Designing a nanobody against a Rhodococcus opacus muconolactone Delta-isomerase family protein

Target sequence: MKEFLVEMRTAVPESVDPAVRSRLGDDKSAAIARLTEEGKVTRLRRTSDDNKPYTIGFWTANDQVEFRQLIEQLPMYPWMRITMRPLTSHRFDPSRMS

Starting nanobody, numbered sequentially like the target: QVQLQESGGGLVQAGGSLRLSCAASGSNVKLDVVTWYRQAPGKQREWVATMLRNGYKIYASSVEGRFTLSRDNAKNTVYLQMNSLKPEDTAVYYCNLMIGDTDYWGQGTQVTVSS

This is the structural model for those sequences.
Amino acid sequence: MKEFLVEMRTAVPESVDPAVRSRLGDDKSAAIARLTEEGKVTRLRRTSDDNKPYTIGFWTANDQVEFRQLIEQLPMYPWMRITMRPLTSHRFDPSRMS
Amino acid sequence: QVQLQESGGGLVQAGGSLRLSCAASGSNVKLDVVTWYRQAPGKQREWVATMLRNGYKIYASSVEGRFTLSRDNAKNTVYLQMNSLKPEDTAVYYCNLMIGDTDYWGQGTQVTVSS
């Protein structure tokens, strides 16, 4: 199992009507809930660049191939720009020092 | 390098049907995300439908129930079956294939629906 730091920027087109946007949101929530139950998403946080909000997340997968397969299943993936970097454990991680 | 070719457009009477094809060729072709857009004269490009690699499909409200996405992975081709066509569906239809963070576009195919 490897951990990834993931940045996700989403811009759904203006032509997508509100009913479809709501359905995309519901489907995304269900997908994230399922991935969280499987331990694939461990934390999600919001941040911004120049007042443009985006999501940072901690993801786990066996390798980068599995990670790509997970993100490609997200309902809003067509309008997402995603960066990722692999992480390794830090000996001072608070979760290890409990 | 990936190249896309749309086909199947034409002139059809209202209530009729057309099947558009988007054929992908080149190296590293993967039907990861295929999206259809359309653009009528003087209007901005409008999202029509998207299909993900896992088979997830979603349609614009204006076409849901009338349009159906499908694919043939052996031919690297995605289809848009358009039923119950209306004059409002008249547009140039564009196929977009996204692999990673790179978008590939076809040149478009004209669909004209007469009343």

All structures and outcomes here are computed predictions, and none has been measured in the laboratory.

1. In the binder's CDR2, L52 rests against target Q73 and P78, Y56 hydrogen-bonds to target D27 and packs against it and P75, and Y59 grazes target V20. In CDR3, D103 forms a salt bridge with target R81. What happens to binding with L52Y, Y56F, Y59I and D103N? Prediction: It probably deteriorates sharply, and the starting design remains the running best. No reliable pose emerges. Phenylalanine lacks the hydroxyl that could bond to target D27, but this variant cannot separate the four substitutions.

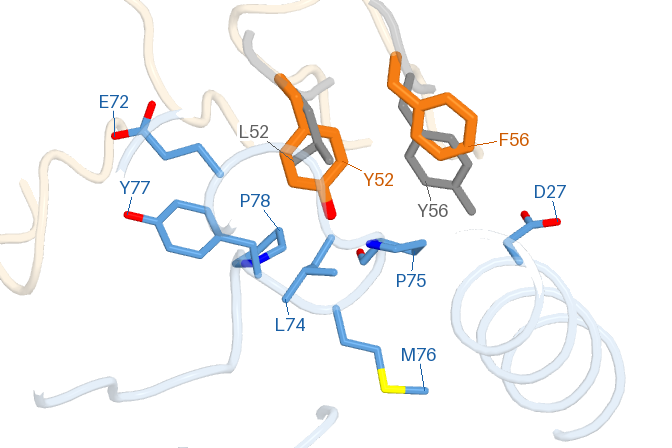
L52Y and Y56F laid onto the earlier pose near target D27, P75 and P78, with old side chains gray, new ones orange and target residues blue. Only one of the repeated predictions is pictured each time, with dashes for its possible hydrogen bonds; a bond that most other predictions lack is treated as absent in the text.

2. Also in CDR2, T50 touches target P78 and N54 touches target Q73. Is a variant with T50E, N54F, Y56H and Y59L worse at binding than the running best? Prediction: Yes, far worse. The model cannot place it with confidence. A charge beside a nonpolar proline could be costly, as could shortening residue 56, but neither is isolated.

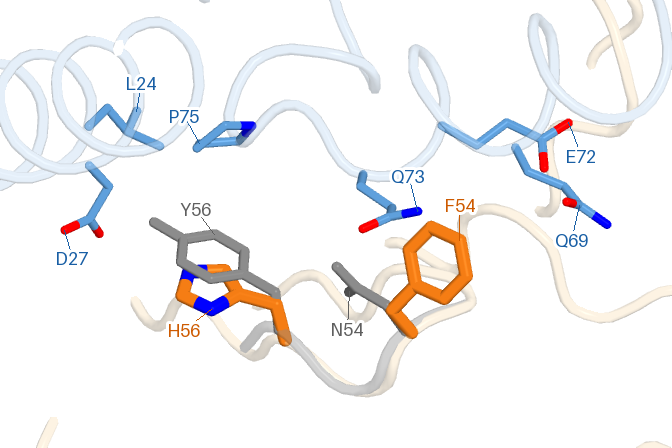
Y56H and N54F laid onto the earlier pose near target D27, Q73 and P75.

3. Binder Y56 spans helical D27 and loop residue P75 on the target. Is Y56S alone an improvement over the running best? Prediction: No, it's a step backward. Serine makes no lasting contact, and binder L52 and N54 lose target Q73 while I58 loses target V20. New contacts, from binder R53 to target E72 and binder M98 to target R81, do not compensate. Serine's hydroxyl is probably too close to the backbone to reach target D27.

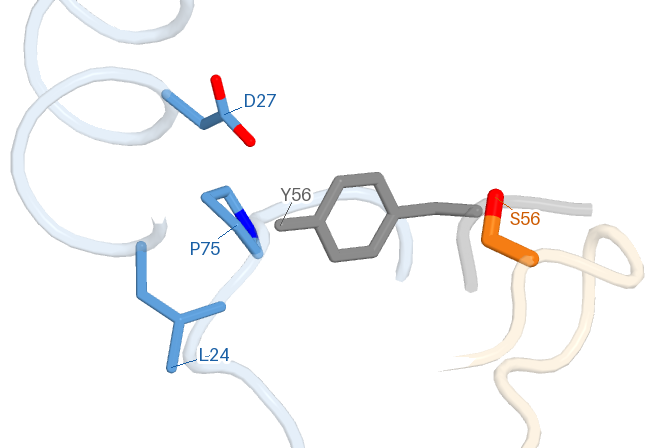
Y56S beside target L24, D27 and P75.

4. Binder L52 lies against both Q73 and P78 of the target. What would you expect from L52V? Prediction: Expect weaker binding. Valine keeps target P78 but gives up Q73, as does the neighboring binder N54. The shorter side chain seems unable to span both residues.

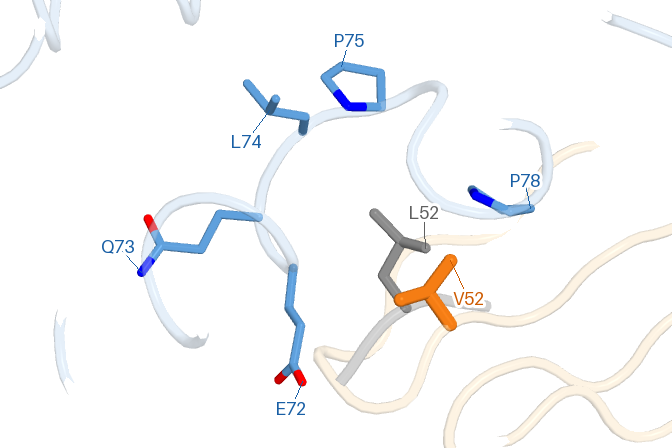
L52V beside target Q73, P75 and P78.

5. In CDR1, D32 sits near the like charge of target E72, and in CDR3, G100 brushes target Y77. Binder T50 and Y56 flank the target's P75 to P78 loop. Is combining D32Q, T50P, Y56W and G100N harmful or helpful? Prediction: Very harmful, apparently, leaving no dependable pose. Proline may distort CDR2 and tryptophan may fit poorly, outweighing any relief of charge repulsion, though the cause is unresolved.

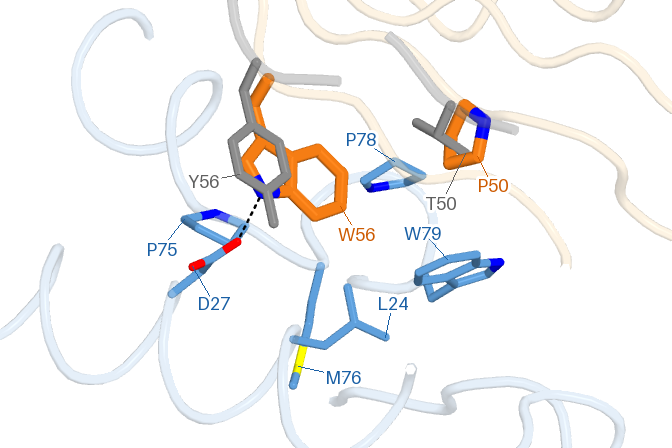
Y56W and T50P near target D27, P75 and P78.

6. Binder D103 pairs with R81 on a target strand. What happens to binding with D103N alone? Prediction: It probably stays level, and the running best is unchanged. The neutral amide has no steady target contact, so the salt bridge appears dispensable, perhaps because water competes for the charges. This substitution alone is therefore unlikely to explain variant 1.

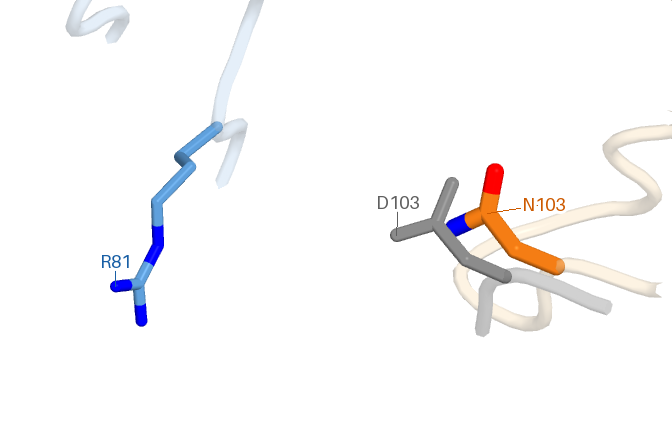
D103N beside target R81.

7. T35, in CDR1, makes only glancing contact with target P78. Is the T35R variant worse at binding than the running best? Prediction: Yes, worse. Arginine adds no real contact, and the backbone hydrogen bonds joining framework W47 to target S15 and framework S61 to target D17 disappear. Accommodating the long, charged side chain may shift the binder enough to loosen these distant bonds.

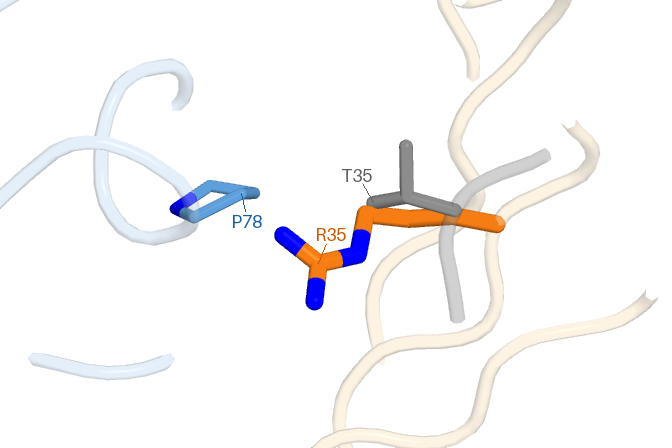
T35R beside target P78.

8. I58, in CDR2, packs against V20 and L24 on a target helix, while binder D32, G100 and D103 lie by target E72, Y77 and R81, respectively. Is a variant with D32R, I58Q, G100I and D103Y an improvement? Prediction: No, it's a long step backward, with no trustworthy pose. Polar glutamine seems a poor partner for the hydrophobic helix patch, but the other substitutions may share the blame.

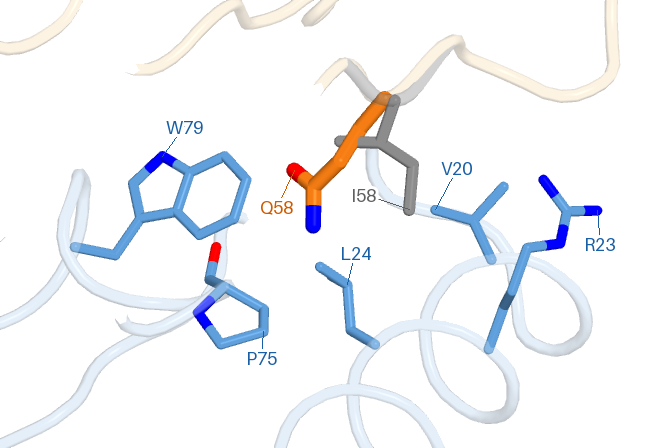
I58Q laid onto the earlier pose near target V20, R23 and L24.

9. Binder Y56 offers target D27 and P75 both a ring and a hydroxyl. What would you expect from Y56V? Prediction: Expect weaker binding, likely. Valine holds no stable contact, and binder I58 loses target V20, although binder M98 picks up target R81. A small hydrophobic group apparently replaces neither the reach nor the hydrogen bond of tyrosine.

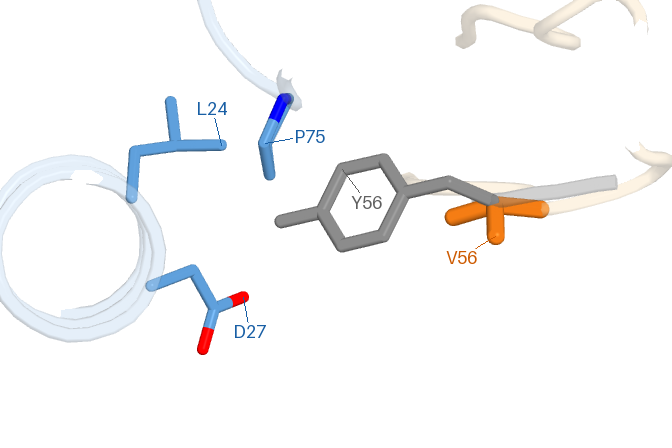
Y56V beside target L24, D27 and P75.

10. V33, in CDR1, nestles against Y77 and P78 in the target loop. Is V33Y harmful or helpful? Prediction: Severely harmful, apparently. The model finds no convincing placement for the binder. There is probably too little room for an aromatic ring this close to the loop.

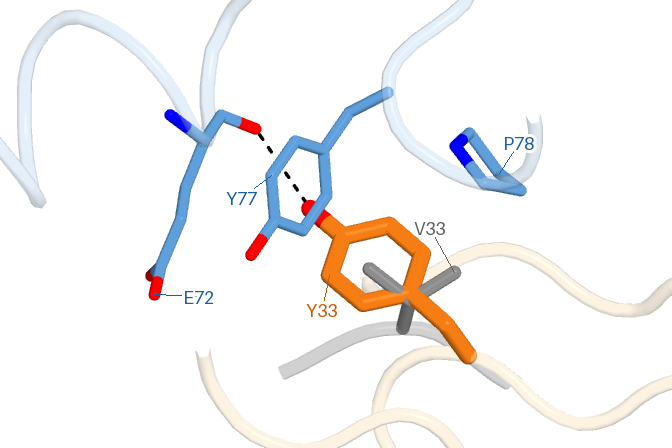
V33Y near target E72, Y77 and P78.

11. Binder V33 and Y56 touch the target's P75 to P78 loop, I58 touches target V20 and L24, and D103 pairs with target R81. What happens to binding with V33L, Y56G, I58K and D103F? Prediction: It probably deteriorates greatly. No pose is well supported. Removing the tyrosine and putting a charge against the hydrophobic helix patch are both plausible causes.

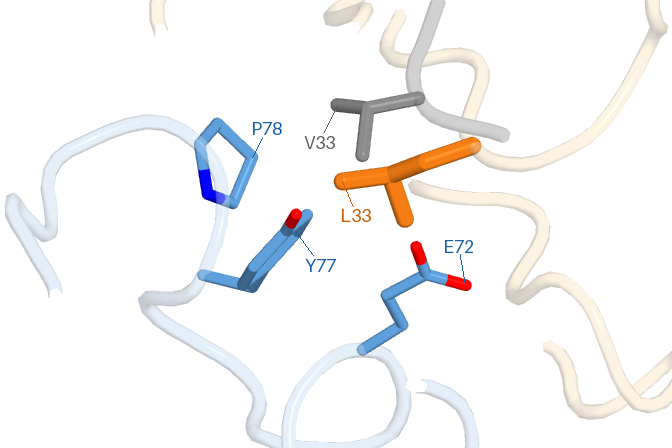
V33L near target E72, Y77 and P78.

12. Binder V33 presents a compact nonpolar surface to target Y77 and P78. Is the V33G variant worse at binding than the running best? Prediction: Yes, much worse, and its pose is uncertain. Glycine offers no side chain for packing and may make CDR1 more flexible. Together with V33Y, this suggests that the position needs a side chain, but a modest one.

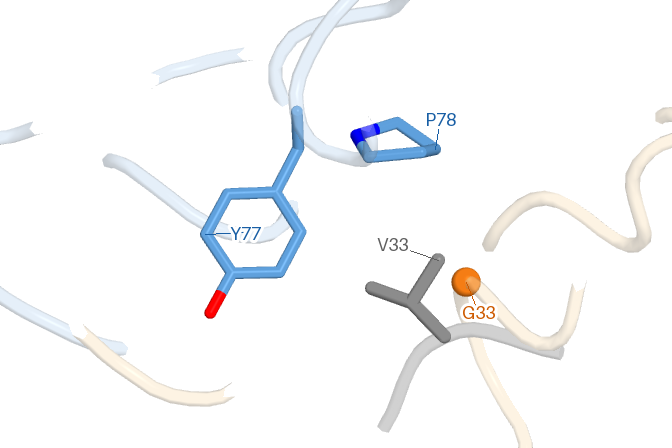
V33G near target Y77 and P78.

13. Binder Y56 hydrogen-bonds to target D27 and leans on target P75. Is Y56F, which removes only the hydroxyl, an improvement? Prediction: No, it's a major step backward. Phenylalanine makes no persistent contact, binder L52 and N54 leave target Q73, and binder I58 leaves target V20. Along with the serine and valine variants, this suggests that a hydroxyl held at tyrosine's length anchors CDR2. The contacts do not explain why phenylalanine fares worst of the three.

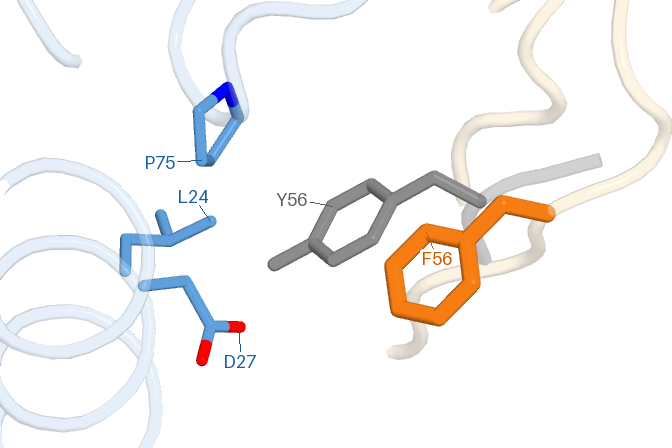
Y56F beside target L24, D27 and P75.

14. M98, in CDR3, shares target Y77 and P78 with binder V33, while binder Y56 and I58 meet the target helix from V20 to D27. What would you expect from V33Y, Y56E, I58W and M98L together? Prediction: Expect much weaker binding. No credible pose is found. V33Y alone is already very damaging in the model, and glutamate would probably repel target D27, so little can be learned about the other two.

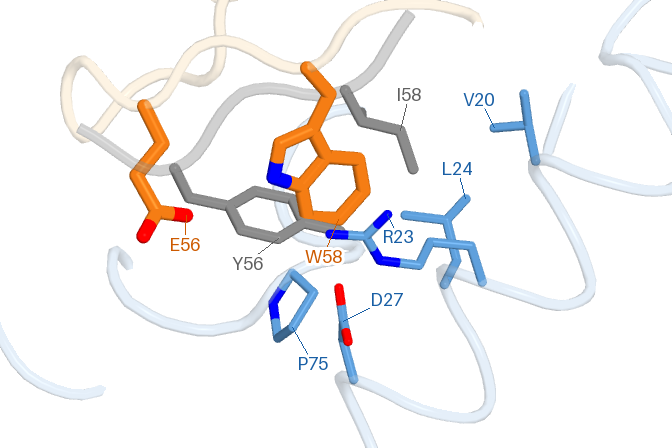
I58W and Y56E near target V20, L24 and D27.

15. Binder M98 makes nonpolar contacts with target Y77 and P78. Is M98K harmful or helpful? Prediction: Helpful, apparently, and this variant becomes the running best. Lysine keeps both contacts and adds a hydrogen bond to the backbone of target M80. Elsewhere, binder R53 forms a salt bridge with target E72 and binder D101 packs against target R81. Lysine's hydrocarbon stem can stand in for methionine while its amine reaches the strand, which seems to outweigh the nearby positive charge of target R81.

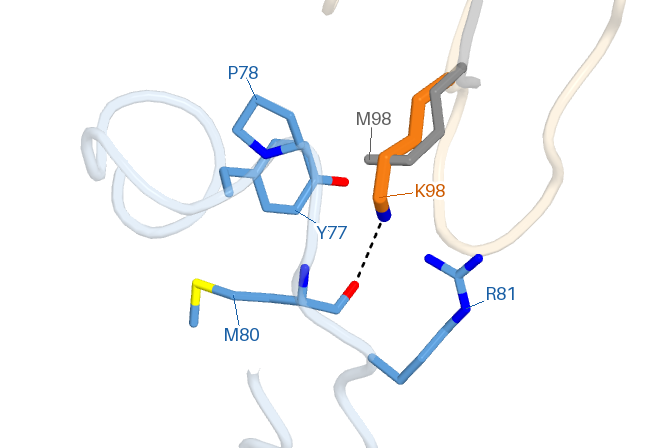
M98K beside target Y77, P78, M80 and R81.

16. D101, in CDR3, lies against target R81 and hydrogen-bonds to the backbone of target I82. What happens to binding when D101N is added? Prediction: It probably improves, making this the running best. Asparagine retains both interactions and also packs against target I82, while binder V33 gains contact with target E72. A neutral amide may suit the strand better because it can donate as well as accept hydrogen bonds and is easier to bury.

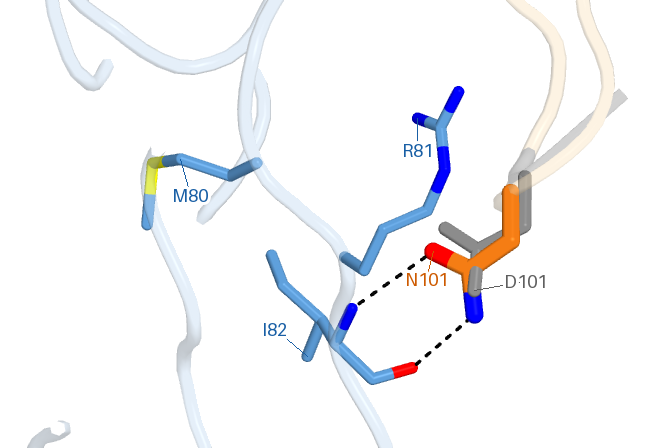
D101N beside target M80, R81 and I82.

17. In CDR1, N28 has no regular target contact, D32 is close to target E72, and V33 touches target E72, Y77 and P78. Binder L52 touches target Q73 and P78. Is a variant with N28G, D32S, V33A and L52M worse at binding than the running best? Prediction: No, they're comparable, and the substitutions are not carried forward. G28 stays clear of the target, S32 skims target E72, A33 keeps target Y77 and P78, and M52 trades target Q73 for Y77. Gains and losses may cancel, but alanine at 33 appears tolerable in this company.

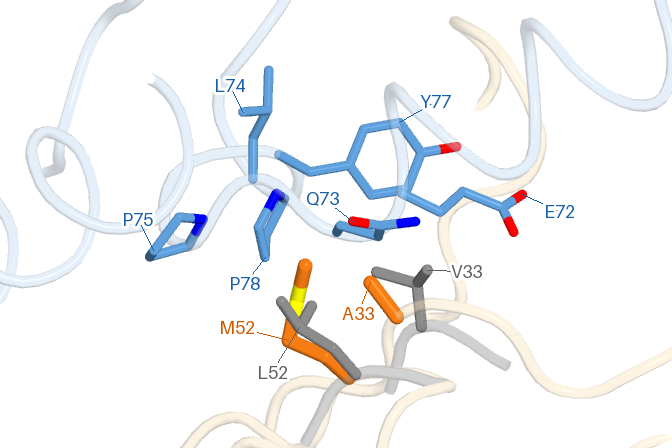
L52M and V33A near target Q73, Y77 and P78.

18. Binder D32 still faces the like charge of target E72, and V33 touches target E72, Y77 and P78. R53, in CDR2, now only grazes target Q69 and E72, while binder G100 hydrogen-bonds through its backbone to target Y77. Is a variant with D32T, V33A, R53S and G100F an improvement? Prediction: Yes, an improvement, and all four are kept. F100 preserves the backbone bond and packs against target R68, I71 and I82. T32 rests on target E72, which gains a salt bridge with binder K30. A33 retains only target Y77, and S53 just brushes target E72. Covering a largely nonpolar patch and removing a repulsion could both help, but no single substitution can be credited.

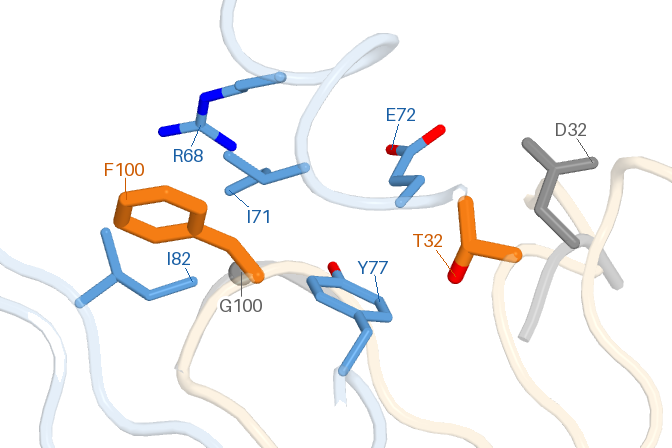
G100F and D32T near target R68, I71, E72, Y77 and I82.

The best design overall carries D32T, V33A, R53S, M98K, G100F and D101N. It has a confidently modelled interface and is predicted to bind far better than the starting design.

Final sequence: QVQLQESGGGLVQAGGSLRLSCAASGSNVKLTAVTWYRQAPGKQREWVATMLSNGYKIYASSVEGRFTLSRDNAKNTVYLQMNSLKPEDTAVYYCNLKIFNTDYWGQGTQVTVSS

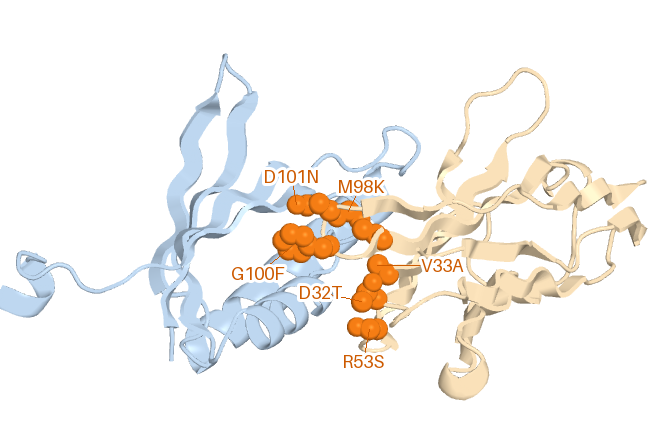
The final complex, with the target pale blue, the binder pale orange and side chains that differ from the start as orange spheres.

Against this target, the predictions favor keeping the CDR2 anchor: tyrosine at 56 for target D27 and P75, with a leucine-sized side chain at 52 for target Q73 and P78. Binder I58 covers target V20 and L24, though it is never varied alone. The unaltered framework also takes part, with binder W47 against target V16, V20 and W79, Y37 bonded to target W79, S61 bonded to target D17, and E64 paired with target R23.

In CDR3, the predictions favor lysine at 98 and asparagine at 101, which hydrogen-bond to the target backbone at M80 and I82. With less certainty, since they arrive together, they favor an aromatic ring at 100 against target R68, I71 and I82, and a neutral residue at 32 beside target E72. Binder position 33 appears to need something small and nonpolar, such as valine or alanine, whereas the charge at 103 seems optional. The changes to avoid are replacing Y56, shortening L52 to valine, placing glycine or a bulky ring at 33, and putting arginine at 35.